# Reading a minibinder interface, swap by swap

The target is a Tox-REase-9 domain-containing protein from Actinomycetes, possibly just one domain of it: MSYKNALGAGCDFEVTLPSGLRPDAVDWKNRVVRELKSDAKSSQATGRRQLKQYVAELEEMTGQSWTGHLDTYKRFG

The starting design is a 94-residue minibinder: SPQANLKRFFLRFFRKLLRQANDSPRTIERLYEMVVDHLNVYIKALAAAGGEAADIARLKSFRAEAKRALRLGDVGKRGFRRYVRRLIAFIESM

Backbone model:
Amino acid sequence: MSYKNALGAGCDFEVTLPSGLRPDAVDWKNRVVRELKSDAKSSQATGRRQLKQYVAELEEMTGQSWTGHLDTYKRFG
Amino acid sequence: SPQANLKRFFLRFFRKLLRQANDSPRTIERLYEMVVDHLNVYIKALAAAGGEAADIARLKSFRAEAKRALRLGDVGKRGFRRYVRRLIAFIESM
């Protein structure tokens, strides 16, 4: 099941933030921004840093609290 | 309020774009692309914040105008600056 299908129609998958950053998904209604990374430790660390940047910009823009959520997929199969 | 915060945030950005315009068509093309990307975000965020339908429709009209300029290759400095000034004036009126 693709990431877009798993999250459903409530997320926006084609957002370029004003800074130029491109989160994998934005849920405007629930104020959640998501990033998809492999379960590699380094990939997860990168994703958490990216999410902090996304959240900071979305909070500055809206004046409201946002949640960053890291989604992972298994590399090893 | 979230609508007031959005207005302040995007006005600051669009005012800055006026200073970045020059005679290079490639630069103007890039600036129109940035306007489209920013309006995409503003429209979505404003709708989520309960913004007026008429305001959202007008922002969508400005976005369509920028997309049209890109599609037709109508990427001149004067036209871009005039377009952005109209957009700023509208947002200020919201």

The site on the target combines the helical residues Glu57, Glu60, Met61 and Thr62 with the loop residues Asp12, Val15 to Pro18, Trp28, Gly63 and Gln64. The binder meets it with helix 1, which carries positions 2 to 13, and helix 2, which carries positions 37 to 48.

Every structure and outcome here is computed, and none comes from an experiment. Each mutant is compared with the parent sequence, meaning the best design so far. Swaps are always in the binder, and the residues they touch belong to the target.

## 1. Positions 37 and 45

On helix 2, Asp37 rests against the target's Thr16, and Ala45 against Trp28. What happens with glutamate in place of Asp37 and valine in place of Ala45?

Predicted affinity is much lower, so the parent stays. Glu37 only grazes Thr16. Val45 still meets Trp28, but the binder's Val41 no longer does, perhaps because the branched newcomer crowds the ring.

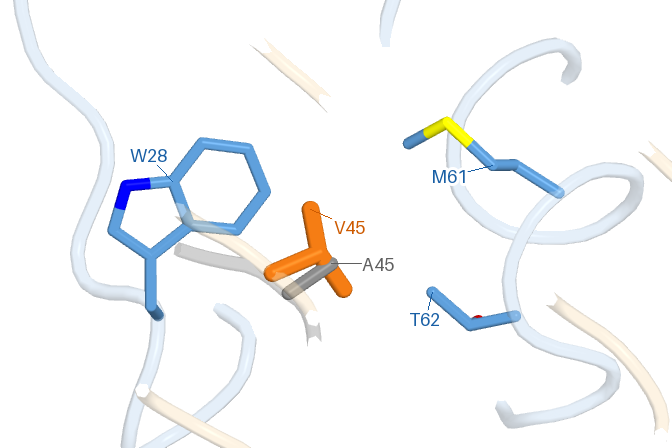
Valine in place of Ala45 near Trp28, Met61 and Thr62, with the old side chain gray, the new one orange and target residues blue. Each close-up shows one of several predicted models, with close polar atoms joined by dashes; the description keeps to bonds found in a majority of the models.

## 2. Positions 9 and 10

Phe9 and Phe10 on helix 1 both touch the target's Pro18 and Met61, and Phe9 also reaches Glu60. How does a mutant fare with tyrosine in place of Phe9 and tryptophan in place of Phe10?

It is a poorer predicted binder and is set aside. Tyr9 keeps the old partners, while Trp10 loses Pro18. The double ring may fit this hydrophobic patch less well.

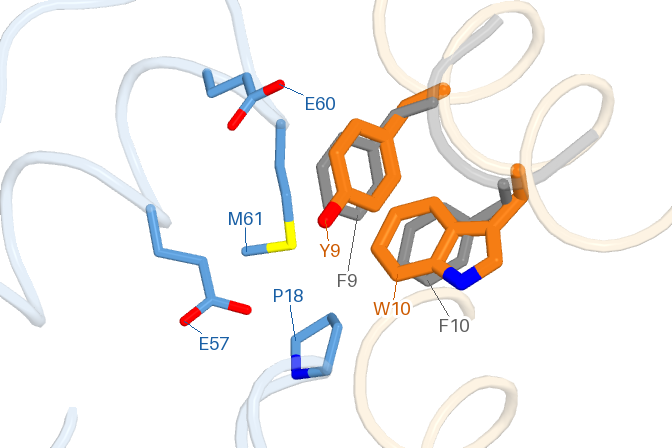
Tyrosine in place of Phe9 and tryptophan in place of Phe10, with Pro18, Glu60 and Met61.

## 3. Positions 9 and 37

Phe9 lies across the target's Pro18, Glu60 and Met61, and Asp37 touches Thr16. What follows from lysine in place of Phe9 and glutamate in place of Asp37?

The pair is predicted to be very harmful and is dropped. No reliable binding arrangement emerges. Lysine could complement nearby glutamates, but it lacks a flat face to cover proline and methionine.

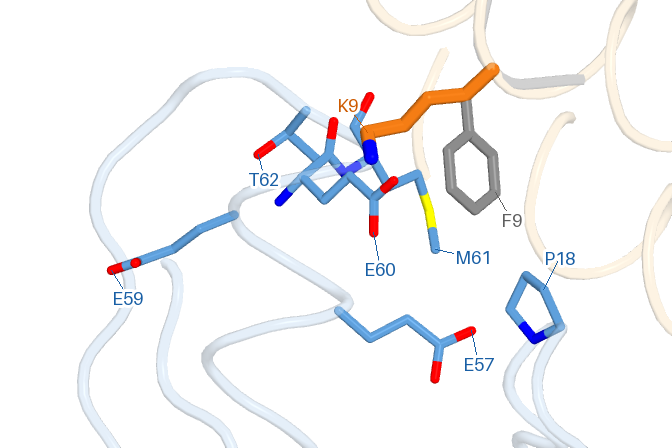
Lysine in place of Phe9, overlaid on the parent's pose near Pro18, Glu60 and Met61.

## 4. Positions 12 and 44

The binder's Arg12 forms a salt bridge with the target's Glu60. Lys44 forms one with the target's Asp12 and leans on Trp28. What is the effect of alanine in place of Arg12 and isoleucine in place of Lys44?

These swaps are predicted to destabilize the complex greatly, and neither is kept. Ala12 has no lasting partner, and Ile44 touches Asp12 and Trp28 without offering a charge. Losing the salt bridges is the likely cost.

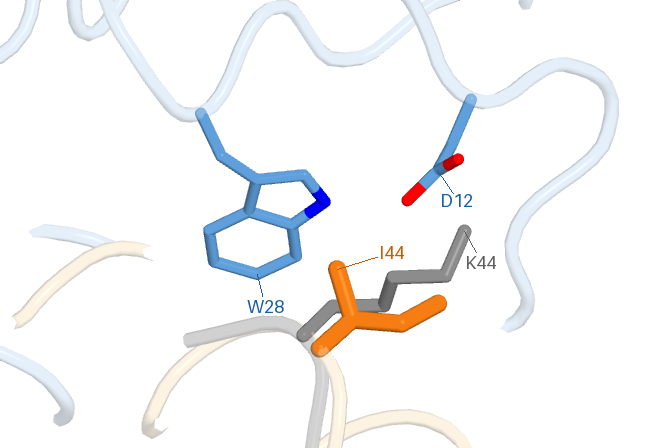
Isoleucine in place of Lys44, beside the target's Asp12 and Trp28.

## 5. Positions 2, 10 and 44

Pro2 touches the target's Gln64, Phe10 covers Pro18 and Met61, and Lys44 meets Asp12 and Trp28. What comes of glutamine in place of Pro2, valine in place of Phe10 and tyrosine in place of Lys44?

The mutant is a far poorer predicted binder, leaving the parent unchanged. Its placement is too uncertain to read contacts from, though giving up both a ring at 10 and a charge at 44 is a plausible cause.

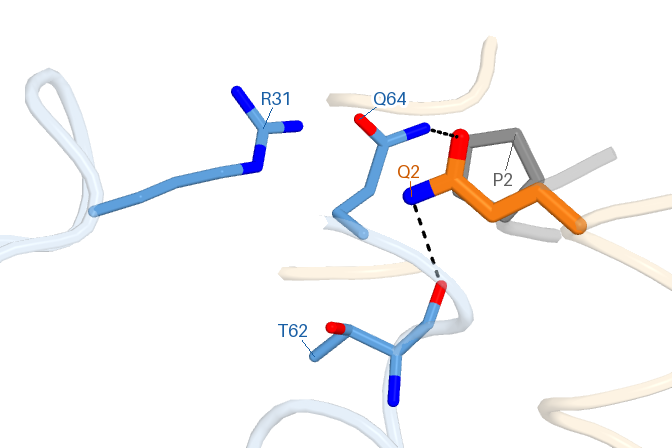
Glutamine in place of Pro2, with Arg31, Thr62 and Gln64.

## 6. Positions 9, 44 and 48

Phe9 sits on the target's Pro18, Glu60 and Met61. Lys44 pairs with Asp12 and, like Ala48, touches Trp28. What about tyrosine in place of Phe9, valine in place of Lys44 and arginine in place of Ala48?

Predicted affinity is far lower, and the parent stands. The model finds no dependable pose. Valine cannot pair with Asp12, and arginine may be too large beside Trp28, but their effects cannot be separated.

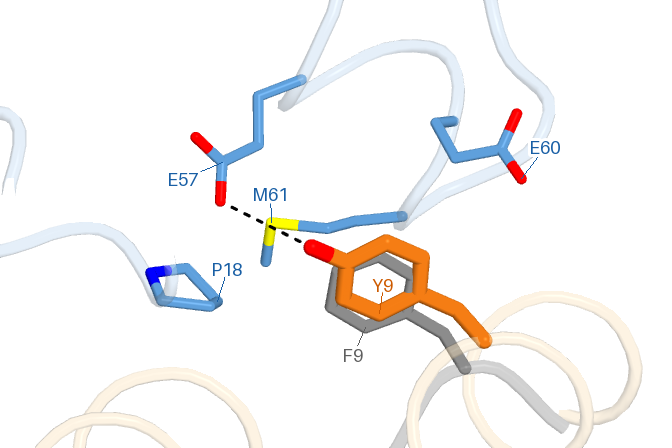
Tyrosine in place of Phe9, with Pro18, Glu57, Glu60 and Met61.

## 7. Positions 10, 41 and 44

Phe10 and Val41 share the target's Pro18 and Met61. Val41 also touches Trp28, as does Lys44, the partner of Asp12. How does the binder respond to tyrosine in place of Phe10, phenylalanine in place of Val41 and tyrosine in place of Lys44?

The combination is predicted to be severely harmful and is discarded. With no trustworthy pose, crowding at 41 and the missing charge at 44 remain only candidate explanations.

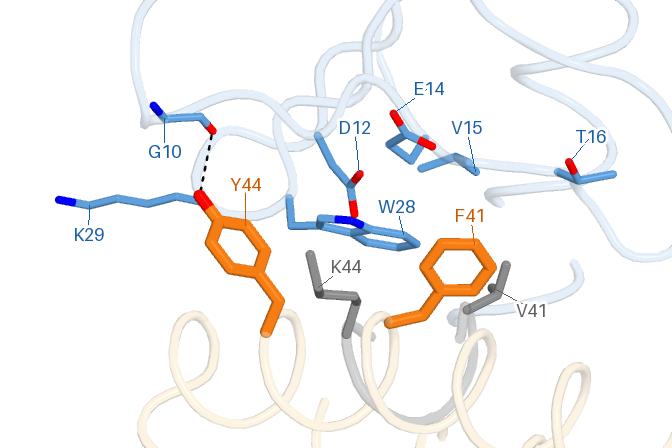
Phenylalanine in place of Val41 and tyrosine in place of Lys44, near the target's Asp12, Val15, Thr16 and Trp28.

## 8. Positions 6, 10 and 38

Leu6 touches the target's Met61 and Thr62, with a backbone hydrogen bond to Met61. Phe10 covers Met61 and Pro18, which His38 also touches. What results from valine in place of Leu6, alanine in place of Phe10 and phenylalanine in place of His38?

Predicted affinity falls sharply, so the parent remains. Val6 retains only Thr62, Ala10 loses touch, and the binder's Asn5 loses its hydrogen bond to Glu60. Phe38 reaches Pro18 and Met61, but apparently cannot make up for the smaller side chains on helix 1.

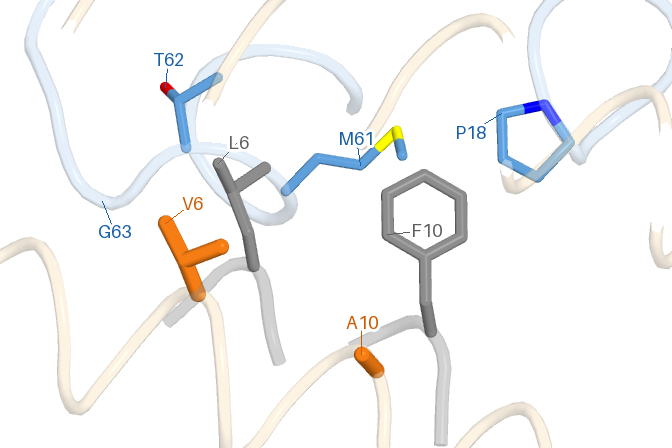
Valine in place of Leu6 and alanine in place of Phe10, with Pro18, Met61 and Thr62.

## 9. Positions 10, 12 and 48

Phe10 lies on the target's Pro18 and Met61, Arg12 pairs with Glu60, and Ala48 touches Trp28. What happens with methionine in place of Phe10, histidine in place of Arg12 and tyrosine in place of Ala48?

This mutant is a much poorer predicted binder and goes no further. Tyr48 extends from Trp28 to Lys29, but neither Met10 nor His12 holds a stable contact. The added reach probably cannot replace the ring and salt bridge.

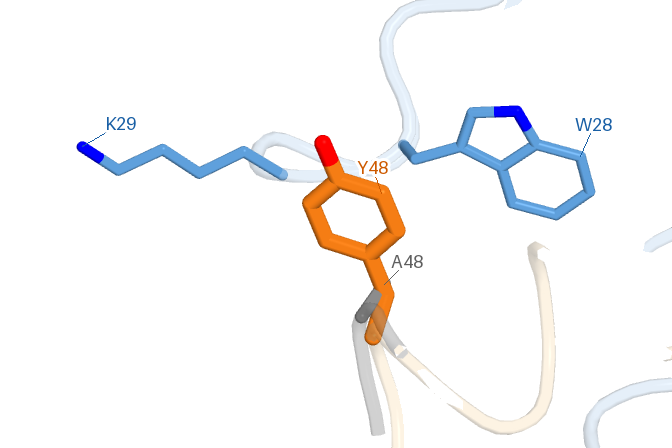
Tyrosine in place of Ala48, beside Trp28 and Lys29.

## 10. Positions 2, 37 and 45

Pro2, Asp37 and Ala45 touch the target's Gln64, Thr16 and Trp28, respectively. What is the effect of valine in place of Pro2, glutamate in place of Asp37 and histidine in place of Ala45?

The swaps are predicted to destabilize the complex strongly and are rejected. No convincing pose is available to explain this, although the mutant echoes the first in lengthening position 37 and enlarging position 45.

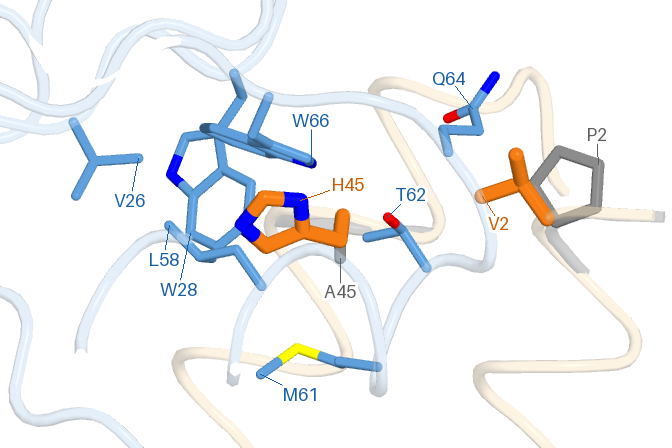
Histidine in place of Ala45 and valine in place of Pro2, overlaid on the parent's pose near Trp28, Thr62 and Gln64.

## 11. Positions 9 and 77

Phe9 contacts the target's Pro18, Glu60 and Met61, while Lys77 on helix 4 has no regular partner. How do tryptophan in place of Phe9 and glutamate in place of Lys77 fare?

Predicted affinity is lower, and the parent is retained. Trp9 keeps the same partners and Glu77 gains none. However, Arg12 loses its salt bridge and Val41 leaves Pro18, suggesting that the larger ring disturbs its neighbors.

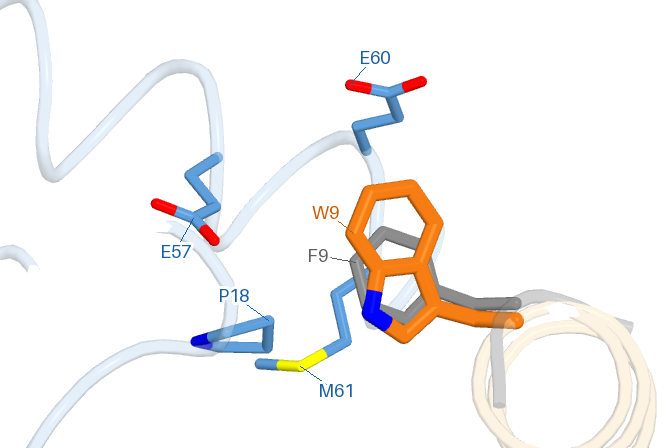
Tryptophan in place of Phe9, with Pro18, Glu57, Glu60 and Met61.

## 12. Positions 6 and 38

Leu6 lies against the target's Met61 and Thr62, and His38 against Pro18. What follows from phenylalanine in place of Leu6 and tyrosine in place of His38?

The pair is predicted to be harmless but brings no clear gain, so the parent stays. Both rings keep those partners. The binder's Phe9 gains Glu57 and Phe13 gains Pro18, while the backbone hydrogen bond at 6 and Pro2's contact with Gln64 disappear. These changes may cancel.

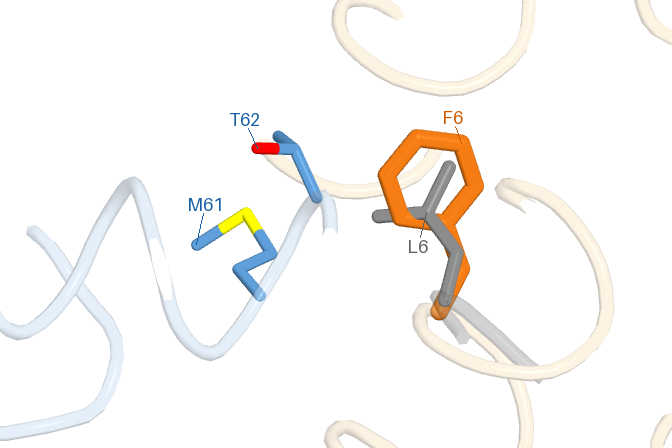
Phenylalanine in place of Leu6, beside Met61 and Thr62.

## 13. Positions 5, 40 and 44

Asn5 hydrogen-bonds to the target's backbone at Glu60 and Met61 and touches Thr62 and Gly63. Asn40 has no consistent partner, and Lys44 meets Asp12 and Trp28. What comes of threonine in place of Asn5, phenylalanine in place of Asn40 and arginine in place of Lys44?

The mutant is a better predicted binder and becomes the parent sequence. Thr5 touches only Thr62, but Phe40 now lies against Asp12, and Arg44 preserves the salt bridge and the Trp28 contact. The added surface at 40 may help, though no swap is tested alone.

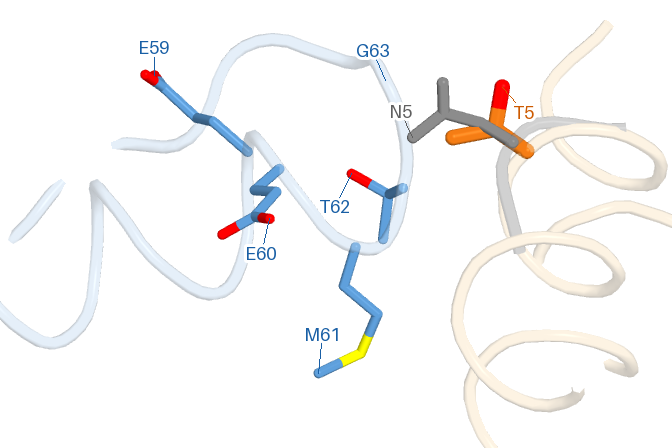
Threonine in place of Asn5, with Glu60, Met61, Thr62 and Gly63.

## 14. Positions 6, 10 and 37

Leu6 touches the target's Met61 and Thr62, Phe10 touches Pro18 and Met61, and Asp37 touches Thr16. What about phenylalanine in place of Leu6, methionine in place of Phe10 and glutamate in place of Asp37?

Predicted affinity is much lower, so none is adopted. Phe6 keeps its partners, but Met10 again disengages and Glu37 only brushes Thr16. Since an earlier mutant tolerates Phe6, the other swaps are the likelier causes.

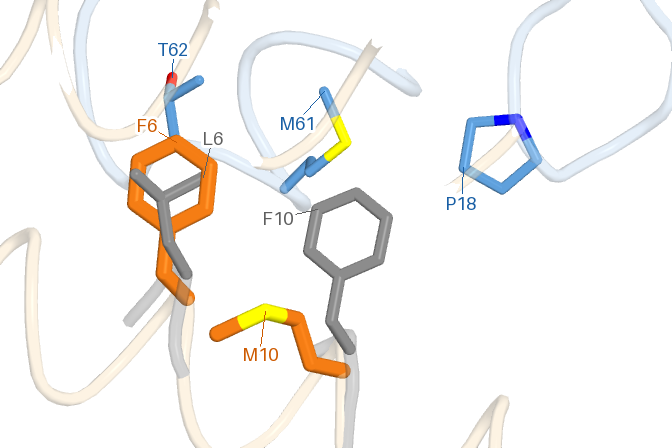
Phenylalanine in place of Leu6 and methionine in place of Phe10, with Pro18, Met61 and Thr62.

## 15. Positions 9 and 37

Phe9 spans the target's Pro18, Glu60 and Met61, and Asp37 rests on Thr16. How does the parent respond to tyrosine in place of Phe9 and asparagine in place of Asp37?

Together they are predicted to stabilize the complex, and both are carried forward. Tyr9 keeps the ring's contacts and hydrogen-bonds to Glu57, while Asn37 hydrogen-bonds to the backbone of Thr16. Each adds a hydrogen donor with little extra bulk, which likely suits these acceptors. Tyr9's earlier showings may reflect its companion swaps.

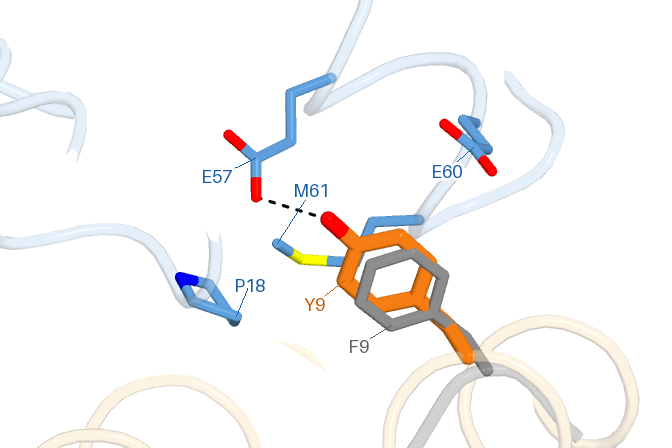
Tyrosine in place of Phe9, among Pro18, Glu57, Glu60 and Met61.

## 16. Positions 2, 12 and 44

Pro2 touches the target's Gln64, Arg12 pairs with Glu60, and Arg44 meets Asp12 and Trp28. What results from aspartate in place of Pro2, lysine in place of Arg12 and lysine in place of Arg44?

The set is predicted to be very harmful, and the parent holds. Asp2 hydrogen-bonds to Gln64 and Lys44 keeps its salt bridge, but Lys12 fails to hold Glu60. Charge alone seems insufficient there, perhaps because arginine's longer reach and broader tip are needed.

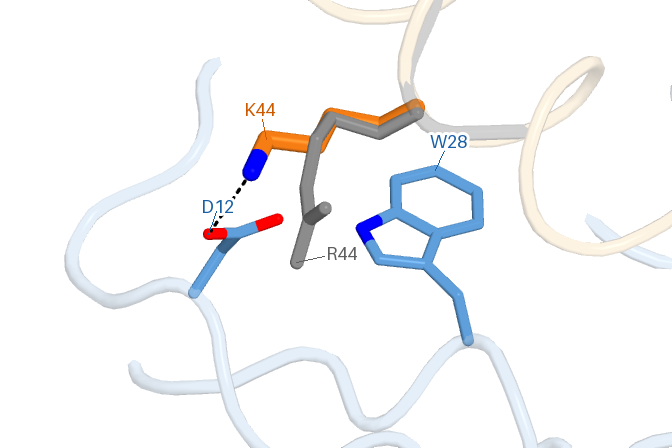
Lysine in place of Arg44, beside the target's Asp12 and Trp28.

## 17. Positions 9, 37 and 40

Tyr9 covers the target's Pro18, Glu60 and Met61 and bonds to Glu57. Asn37 bonds to Thr16, and Phe40 touches Asp12. What happens with histidine in place of Tyr9, glutamine in place of Asn37 and tyrosine in place of Phe40?

The result is a far poorer predicted binder, which is not kept. His9 touches only Met61, and Gln37 loses the backbone hydrogen bond. Tyr40 gains a hydrogen bond to Asp12, and His38 one to the Pro18 backbone, but these apparently do not offset the losses.

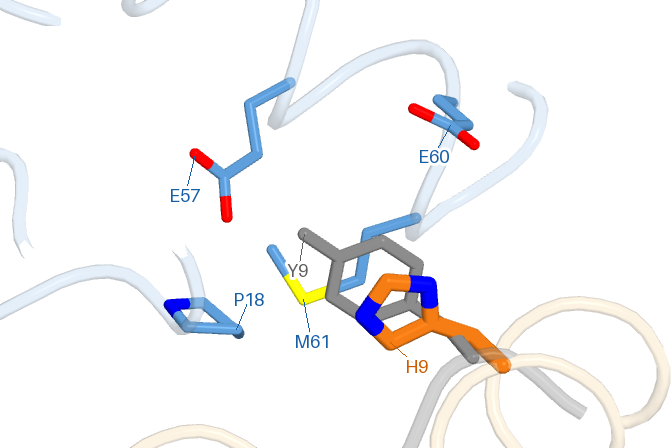
Histidine in place of Tyr9, with Pro18, Glu57, Glu60 and Met61.

## 18. Positions 10, 12 and 37

Phe10 sits on the target's Pro18 and Met61, Arg12 pairs with Glu60, and Asn37 bonds to Thr16. What is the effect of isoleucine in place of Phe10, lysine in place of Arg12 and phenylalanine in place of Asn37?

Predicted affinity is lower, so the parent continues. Ile10 and Lys12 lack stable contacts, while Phe37 lies on Thr16 and Pro18. The binder shifts, taking Leu6 off Met61 and Tyr9 off Pro18, possibly because helix 1 is less firmly anchored.

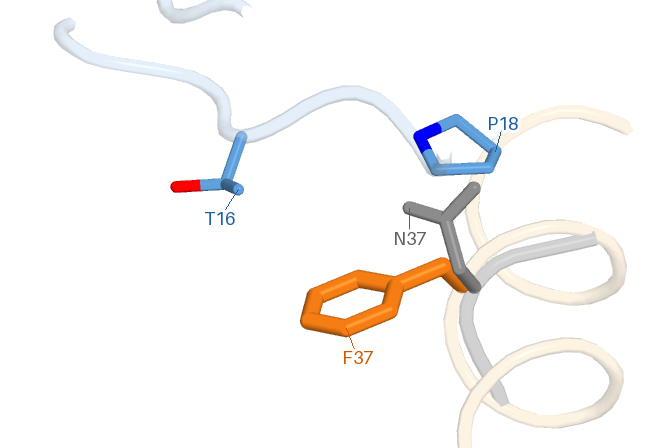
Phenylalanine in place of Asn37 near Thr16 and Pro18, with the parent overlaid on the new pose.

## 19. Positions 13, 37 and 44

Phe13 touches the target's Pro18, Asn37 bonds to Thr16, and Arg44 meets Asp12 and Trp28. What follows from glutamate in place of Phe13, aspartate in place of Asn37 and lysine in place of Arg44?

The swaps are predicted to be helpful, and this mutant becomes the parent sequence. Glu13 still touches Pro18, Asp37 touches Thr16 without the hydrogen bond, and Lys44 keeps the salt bridge. Phe40 gains Val15 and Val41 gains Leu17. Closer seating of helix 2 may contribute, but the contacts do not clearly explain the gain.

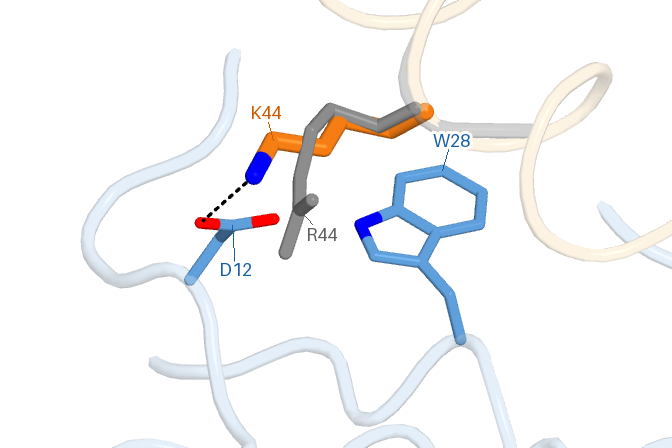
Lysine in place of Arg44, with the target's Asp12 and Trp28.

## The resulting design

The last mutant is the best overall: SPQATLKRYFLREFRKLLRQANDSPRTIERLYEMVVDHLFVYIKALAAAGGEAADIARLKSFRAEAKRALRLGDVGKRGFRRYVRRLIAFIESM

It is a far better predicted binder than the starting design, and its interface is modelled with confidence. It carries threonine in place of Asn5, tyrosine in place of Phe9, glutamate in place of Phe13 and phenylalanine in place of Asn40. Positions 37 and 44 are back to their original residues.

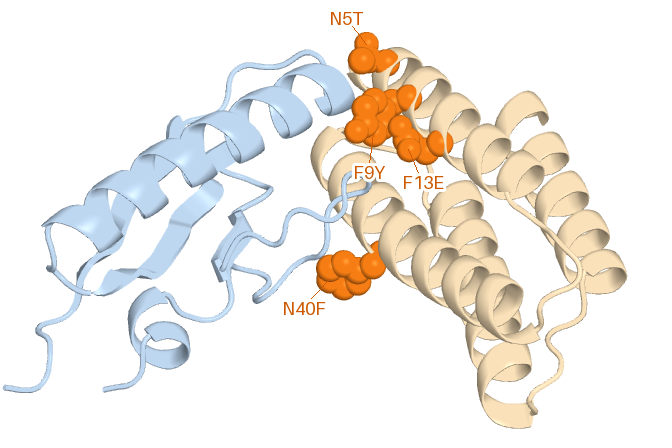
The final complex, with the target pale blue, the binder pale orange and side chains that differ from the start as orange spheres.

## What this target wants from a binder

Because the swaps always come in groups, these preferences are inferences. On helix 1, the predictions favor hydrophobic cover for the target's Pro18 and Met61: leucine or phenylalanine at 6, phenylalanine at 10, and tyrosine at 9, where it can also bond to Glu57. Arginine at 12 is the only residue tried there that holds Glu60.

On helix 2, they favor a short aspartate or asparagine at 37 against Thr16, phenylalanine at 40 over the target's Asp12 and Val15, and lysine or arginine at 44 to pair with that aspartate. Valine at 41 and alanines at 45 and 48 keep the surface compact against Trp28.

The predictions argue against replacing Phe10 or Arg12, putting lysine, histidine or tryptophan at 9, lengthening 37, removing the charge at 44, or adding bulk at 41, 45 and 48.